The target is adenylate kinase from Bacillota.

Target sequence: MIILIAGASHTGKTVLAQKLLEKYKYPYLSIDHLKMGLIRSGNTELTPISDETELTTYLWPIVRKMIKTAIENKQNLIVEGCYIPFDWEK

Starting binder sequence: ELFGYDEDYIYSIGSFIDEDGNTVDIYLIMDDENLATVFIFTDEEGEIDIILIFFNSKKEAYDFIENVVLPYMEEYGAEYKYVFDLLNQ

All structures and binding effects described here are computed predictions, not laboratory measurements.

## Round 1

How does the N22D variant bind the target compared with the starting design, the first baseline? It is predicted to bind about as well, so the baseline stands. N22, on the binder's second strand, only grazes the target's G12. Aspartate hydrogen-bonds to that residue's backbone and rests against T11, while the binder's D49 loses its hydrogen bond to the target's S9 side chain. These small shifts bring no net gain.

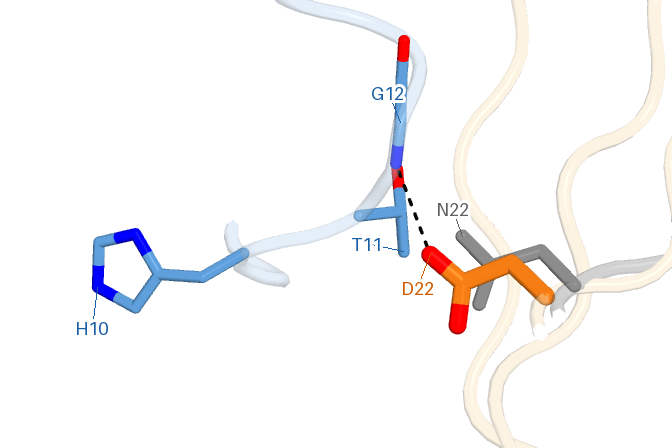
N22D beside the target's H10, T11 and G12, with the old side chain gray, the new one orange and target residues blue. Each close-up shows one of several predicted models, with close polar atoms joined by dashes; a bond that most other predictions lack is treated as absent in the text.

## Round 2

Is this a worse binder after I51Q/L52I? Yes, it is predicted to bind worse, and both edits are dropped. Both sit on the binder's fourth strand, which pairs with a target strand. I51 packs against the target's I5, K13, L16 and A17; glutamine gives up K13 but hydrogen-bonds to T14 and the A17 backbone. Isoleucine at 52 keeps its hold on the target's L4 but loses W88. A polar group in a largely nonpolar site or the lost packing could be responsible.

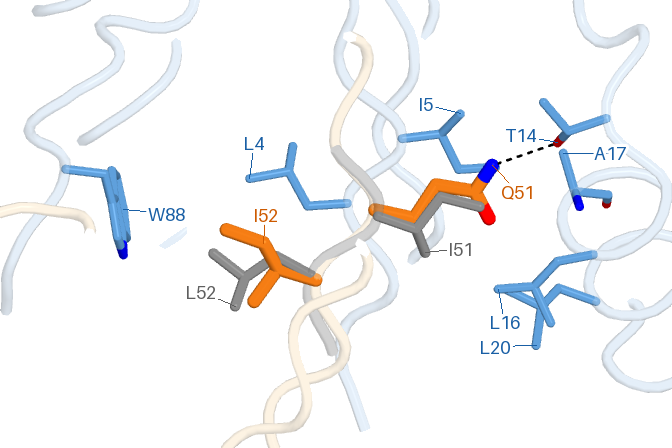
I51Q/L52I with the target's L4, I5, T14, L16, A17 and W88.

## Round 3

Does D20E/F64Y compromise binding relative to the baseline? Yes, the model has it binding more weakly, so the pair is discarded. The binder's loop residue D20 brushes the target's G12, whereas the longer glutamate finds no lasting contact. On the binder's first helix, F64 lies against the target's M1, L20 and Y24, and tyrosine loses M1. This round cannot apportion the cost between the edits.

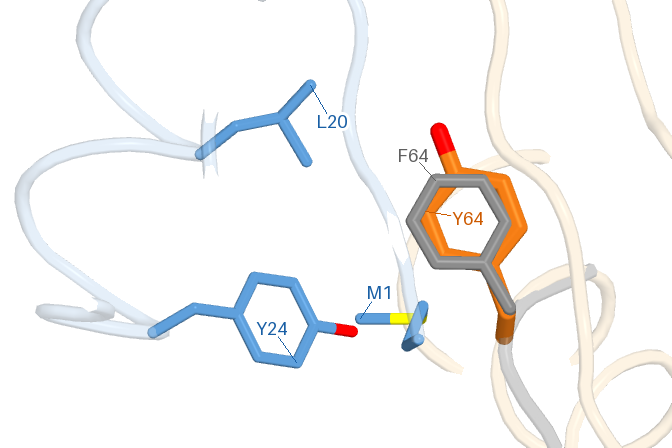
F64Y with the target's M1, L20 and Y24.

## Round 4

How does the F3I/I51G variant compare with the baseline? It is predicted to bind far more weakly and is rejected. The binder's loop residue F3 packs against the target's F86 and W88, but isoleucine hardly reaches F86. Glycine at 51 removes the side chain that lay among the target's I5, K13, L16 and A17, and it also tends to destabilize strands. Lost nonpolar packing is the likely cause, though neither edit is tested alone.

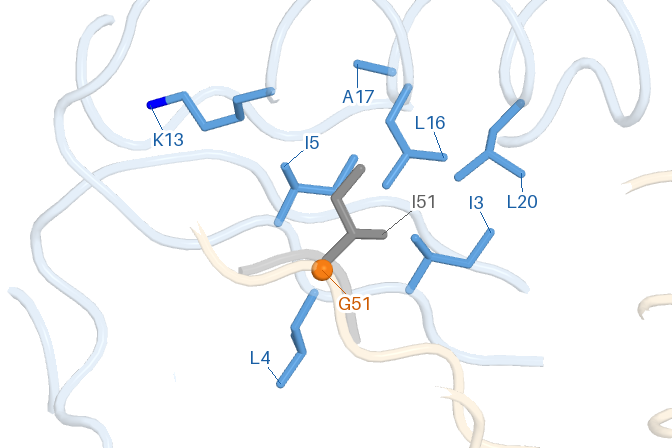
I51G with target residues including I5, K13, L16 and A17.

## Round 5

Is the binder worse after D49N? No, its predicted binding is about the same, and the baseline holds. D49, on the fourth strand, forms a salt bridge with the target's K13 and hydrogen bonds with A8 and S9. Neutral asparagine loses these and merely skims that target loop. The polar network therefore seems to contribute little overall, perhaps because water competes well for the same groups.

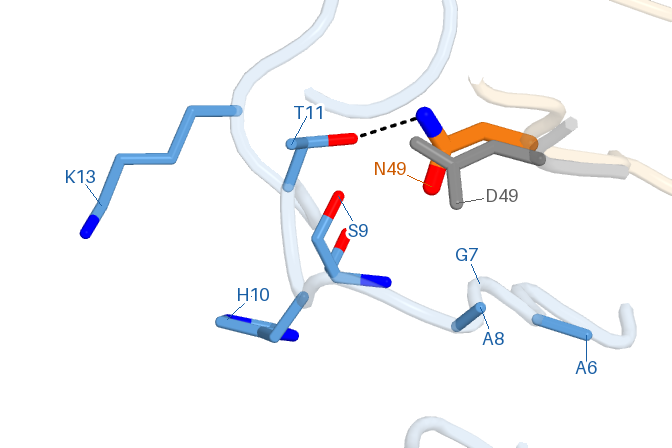
D49N beside the target's A6 to T11 and K13.

## Round 6

Does E60D compromise binding? No, it matches the baseline in the prediction and is not kept. E60, on the first helix, leans on the target's M1, and the shorter aspartate makes no steady contact. The binder's L52 also slips off the target's W88. Neither contact appears essential.

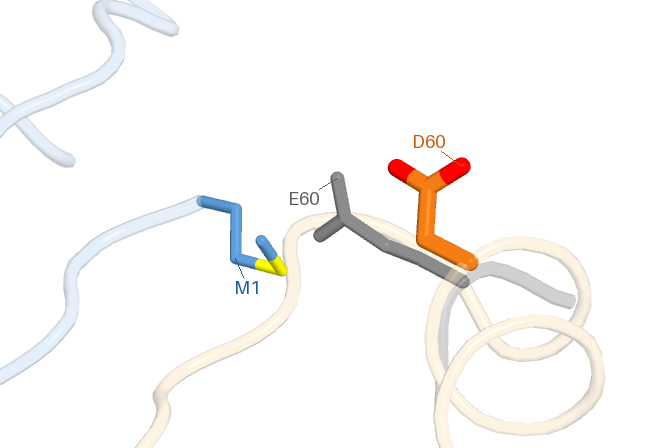
E60D near the target's M1.

## Round 7

How does the F54L variant bind compared with the baseline? It is predicted to bind more tightly and becomes the new baseline. Either side chain at this fourth-strand position packs against the target's I2, and the backbone hydrogen bond to I2 persists. The contacts do not explain the gain, although a rigid ring may be harder to accommodate here. The binder's D49 even loses its contacts with the target's S9, which again look dispensable.

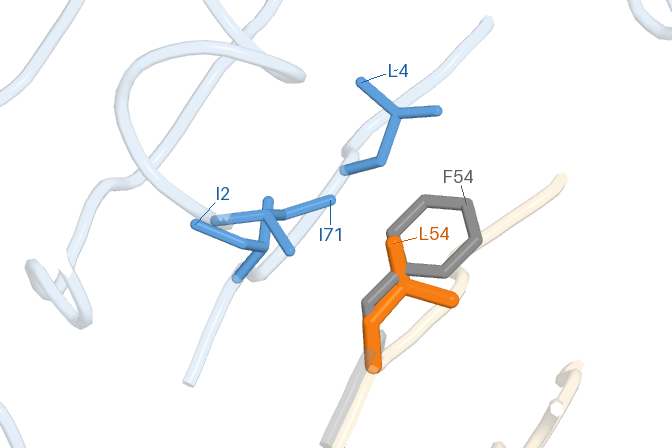
F54L with the target's I2, L4 and I71.

## Round 8

Is this a worse binder after F41W/I50W? No, it is predicted to bind better, and both edits are carried forward. On the third strand, W41 covers the same target residues as F41 did: G12, K13 and L16. On the fourth, I50 packs only against the target's F86, whereas tryptophan spreads across L4, A6, I84, F86 and W88 and keeps the backbone bond to A6. Filling this hydrophobic patch is a plausible source of the gain, but the pair shares the credit.

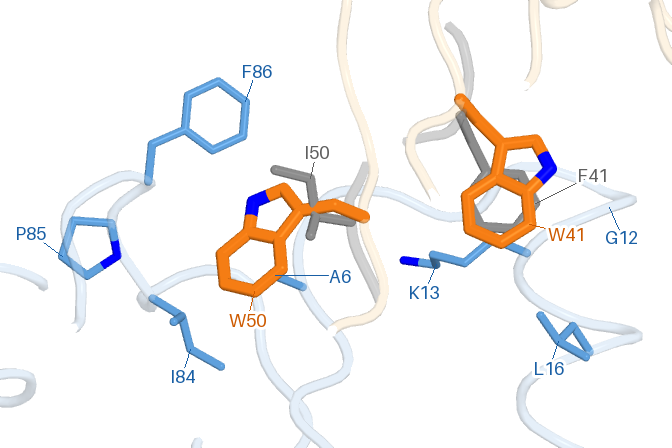
F41W/I50W with the target's A6, G12, K13, L16, I84 and F86.

## Round 9

Does F39L compromise binding? No, the computed result is about level with the baseline, which stays. Phenylalanine and leucine at this third-strand position both rest on the target's L16. A smaller nonpolar side chain seems sufficient to cover it.

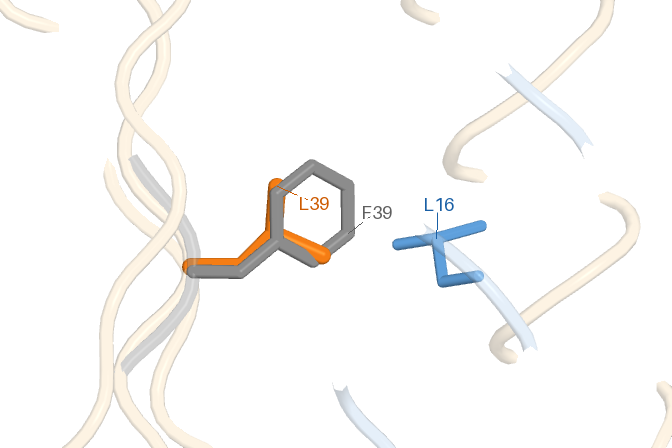
F39L with the target's L16.

## Round 10

How does the E1A/F3H variant compare with the baseline? It is expected to bind much as the baseline does and is set aside. In the binder's opening loop, alanine loses the faint contact of E1 with the target's K90. Histidine still packs against the target's F86 and adds a hydrogen bond to its backbone. That bond may simply offset the cost of a more polar ring.

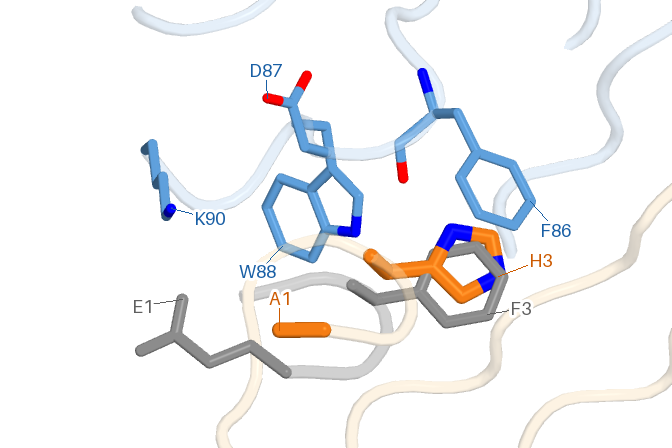
E1A/F3H with the target's F86, D87, W88 and K90.

## Round 11

Is the binder worse after L54F/F55L? Yes, predicted binding is worse, so the baseline remains. The restored F54 packs against the target's I2, L4 and W88 instead of I71, where leucine sits in the baseline. Its strand neighbour at 55 touches the target's M1 as either residue. The result agrees with round 7 in disfavoring phenylalanine at 54 despite its broader contact, though F55L may contribute.

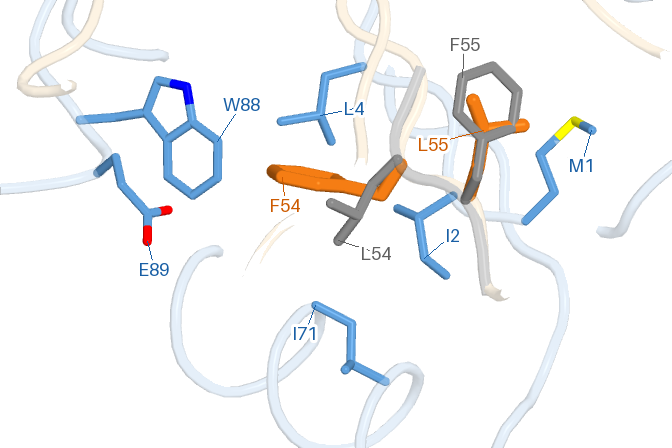
L54F/F55L with the target's M1, I2, L4, I71 and W88.

## Round 12

Does L54E compromise binding? No, it is predicted to match the baseline, and leucine stays. Glutamate preserves the backbone bond to the target's I2, but loses I71 and brings its negative charge near the target's E89. Tolerance of this change suggests that leucine's advantage in round 7 comes more from removing the ring than from its own hydrophobic packing.

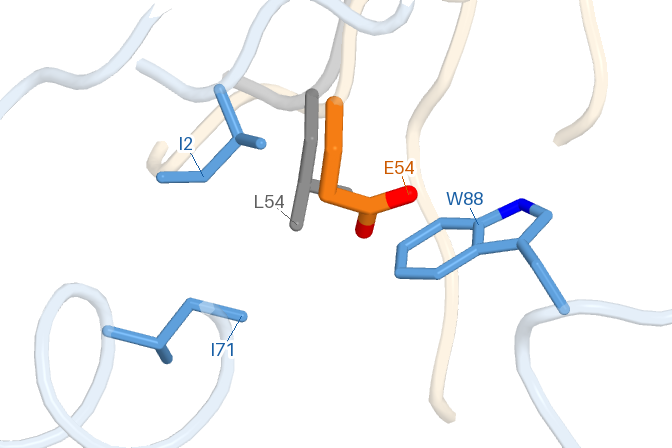
L54E with the target's I2, I71 and W88.

## Round 13

How does the I48V variant bind compared with the baseline? The model puts them about equal, so the edit is not adopted. Both branched side chains at this fourth-strand position touch the target's F86. Isoleucine's extra carbon apparently adds little.

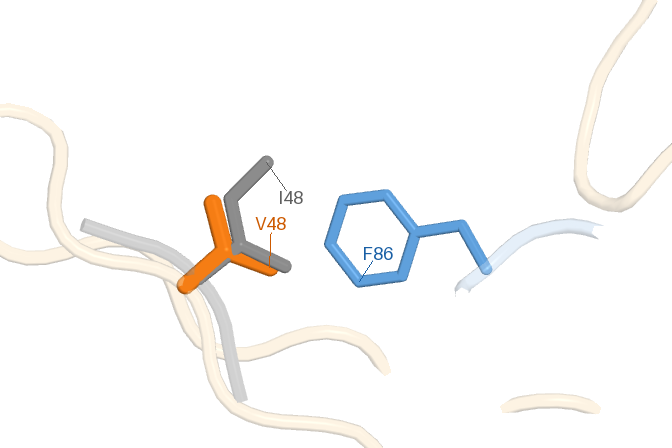
I48V with the target's F86.

## Round 14

Is this a worse binder after D49W? No, it is predicted to bind about the same, and D49 is retained. Aspartate here bonds to the backbone of the target's A8 and H10 and pairs with K13. Tryptophan trades these for packing on H10 and T14, while the binder's W41 and I51 lose contact with K13. As in round 5, the salt bridge seems optional, and bulk offers no advantage.

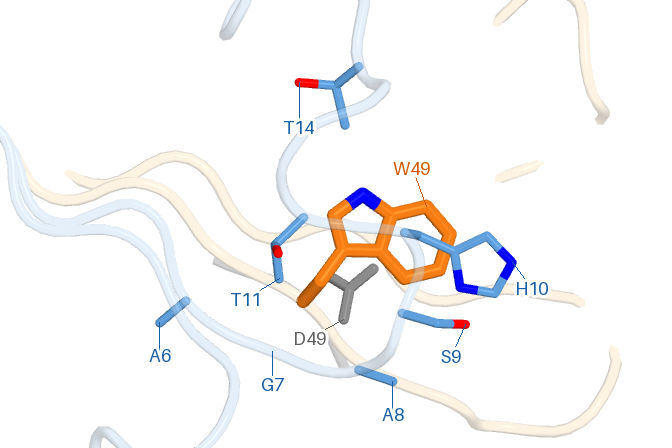
D49W beside the target's A6 to T11 and T14.

## Round 15

Does N56Y compromise binding? No, it is a predicted improvement and joins the baseline. N56, in the loop after the fourth strand, scarcely reaches the target's M1. Tyrosine packs against the target's M1, I2, I71, K74 and Q75 and hydrogen-bonds to the backbone of A70 and Q75. It probably suits this site because its ring covers nonpolar surface while its hydroxyl can engage backbone groups at the end of a target helix.

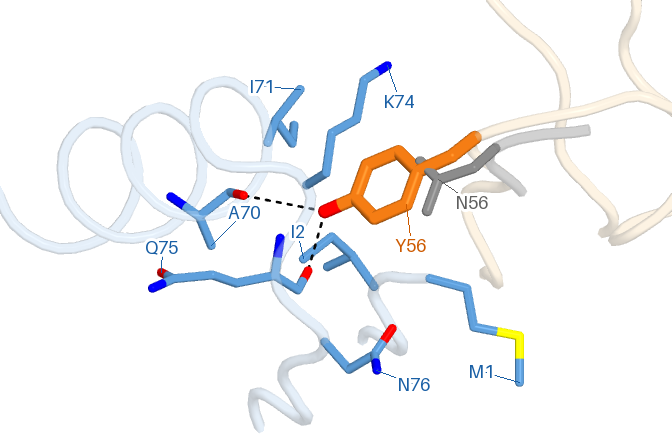
N56Y with the target's M1, I2, A70, I71, K74 and Q75.

## Round 16

How does the F3M variant compare with the baseline? It is predicted to bind more tightly and is carried forward. Methionine rests on the target's F86 just as phenylalanine does, but its surroundings shift. The binder's L2 and I40 now reach F86 as I48 leaves it, and W50 gains contact with the target's W88. A flexible, unbranched side chain may let these neighbours settle better around the target's aromatic rings.

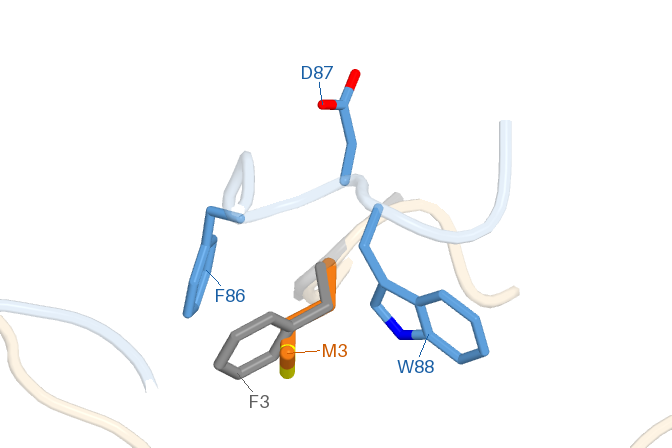
F3M with the target's F86, D87 and W88.

## Round 17

Is the binder worse after F64Y? No, predicted binding is about unchanged, and the baseline stands. As in round 3, tyrosine on the first helix keeps the target's L20 and Y24 but loses M1, while the binder's I53 picks up L20. The neutral result hints that the earlier loss involved D20E, although the baseline has changed since then.

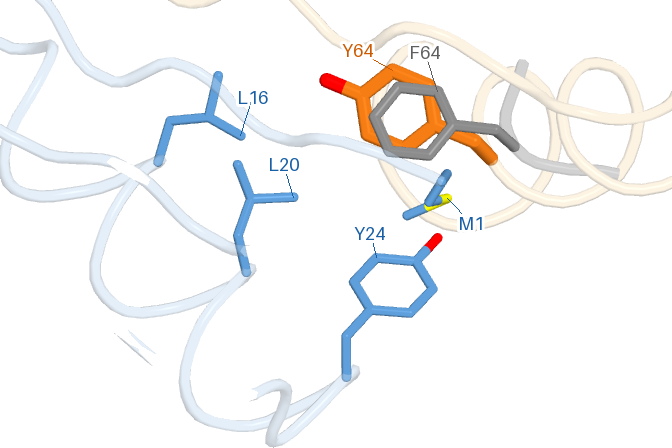
F64Y with the target's M1, L16, L20 and Y24.

## Round 18

Does D18Y compromise binding? No, it roughly matches the baseline in the model and is left out. On the first strand, D18 only brushes the target's G12, whereas tyrosine packs against it. Elsewhere the binder's D43 and I48 gain hydrogen bonds to the target's H10 and A8, and its D20 loses one to T11. Glycine offers a ring little surface to grip, which may explain the lack of benefit.

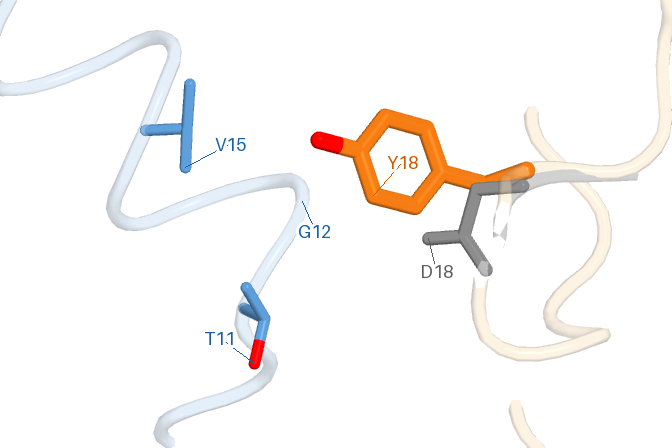
D18Y with the target's T11, G12 and V15.

## What the target wants

The best design is the baseline from round 16, carrying F3M/F41W/I50W/F54L/N56Y. It is predicted to bind far better than the start, with a confidently modelled interface.

Final binder sequence: ELMGYDEDYIYSIGSFIDEDGNTVDIYLIMDDENLATVFIWTDEEGEIDWILILFYSKKEAYDFIENVVLPYMEEYGAEYKYVFDLLNQ

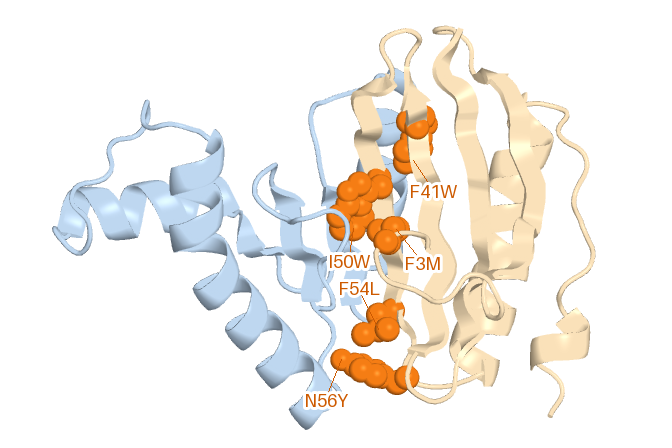
The final complex, with the target pale blue, the binder pale orange and side chains that differ from the start as orange spheres.

The predictions favor a binder whose fourth strand pairs, through positions 50, 52 and 54, with the backbone of the target's A6, L4 and I2, flanked by nonpolar packing. On one side, they favor tryptophan at binder position 50 and flexible methionine at 3 against the target's patch around F86, with L52 alongside. On the other, I51, W41 and phenylalanine or leucine at 39 cover the target's L16, and an aromatic residue at 64 meets L20 and Y24. The two tryptophans are supported only as a pair. Just past the strand, tyrosine at 56 supplies both packing and hydrogen bonds near the target's A70 to Q75.

The predictions argue against phenylalanine at binder position 54, where leucine or even glutamate serves. They also suggest avoiding glycine or glutamine at 51 and glutamate at 20, though each is tested only with another edit. Changes at binder positions 18, 22 and 49, facing the target's A8 to K13, make little predicted difference, even when they add hydrogen bonds or remove a salt bridge.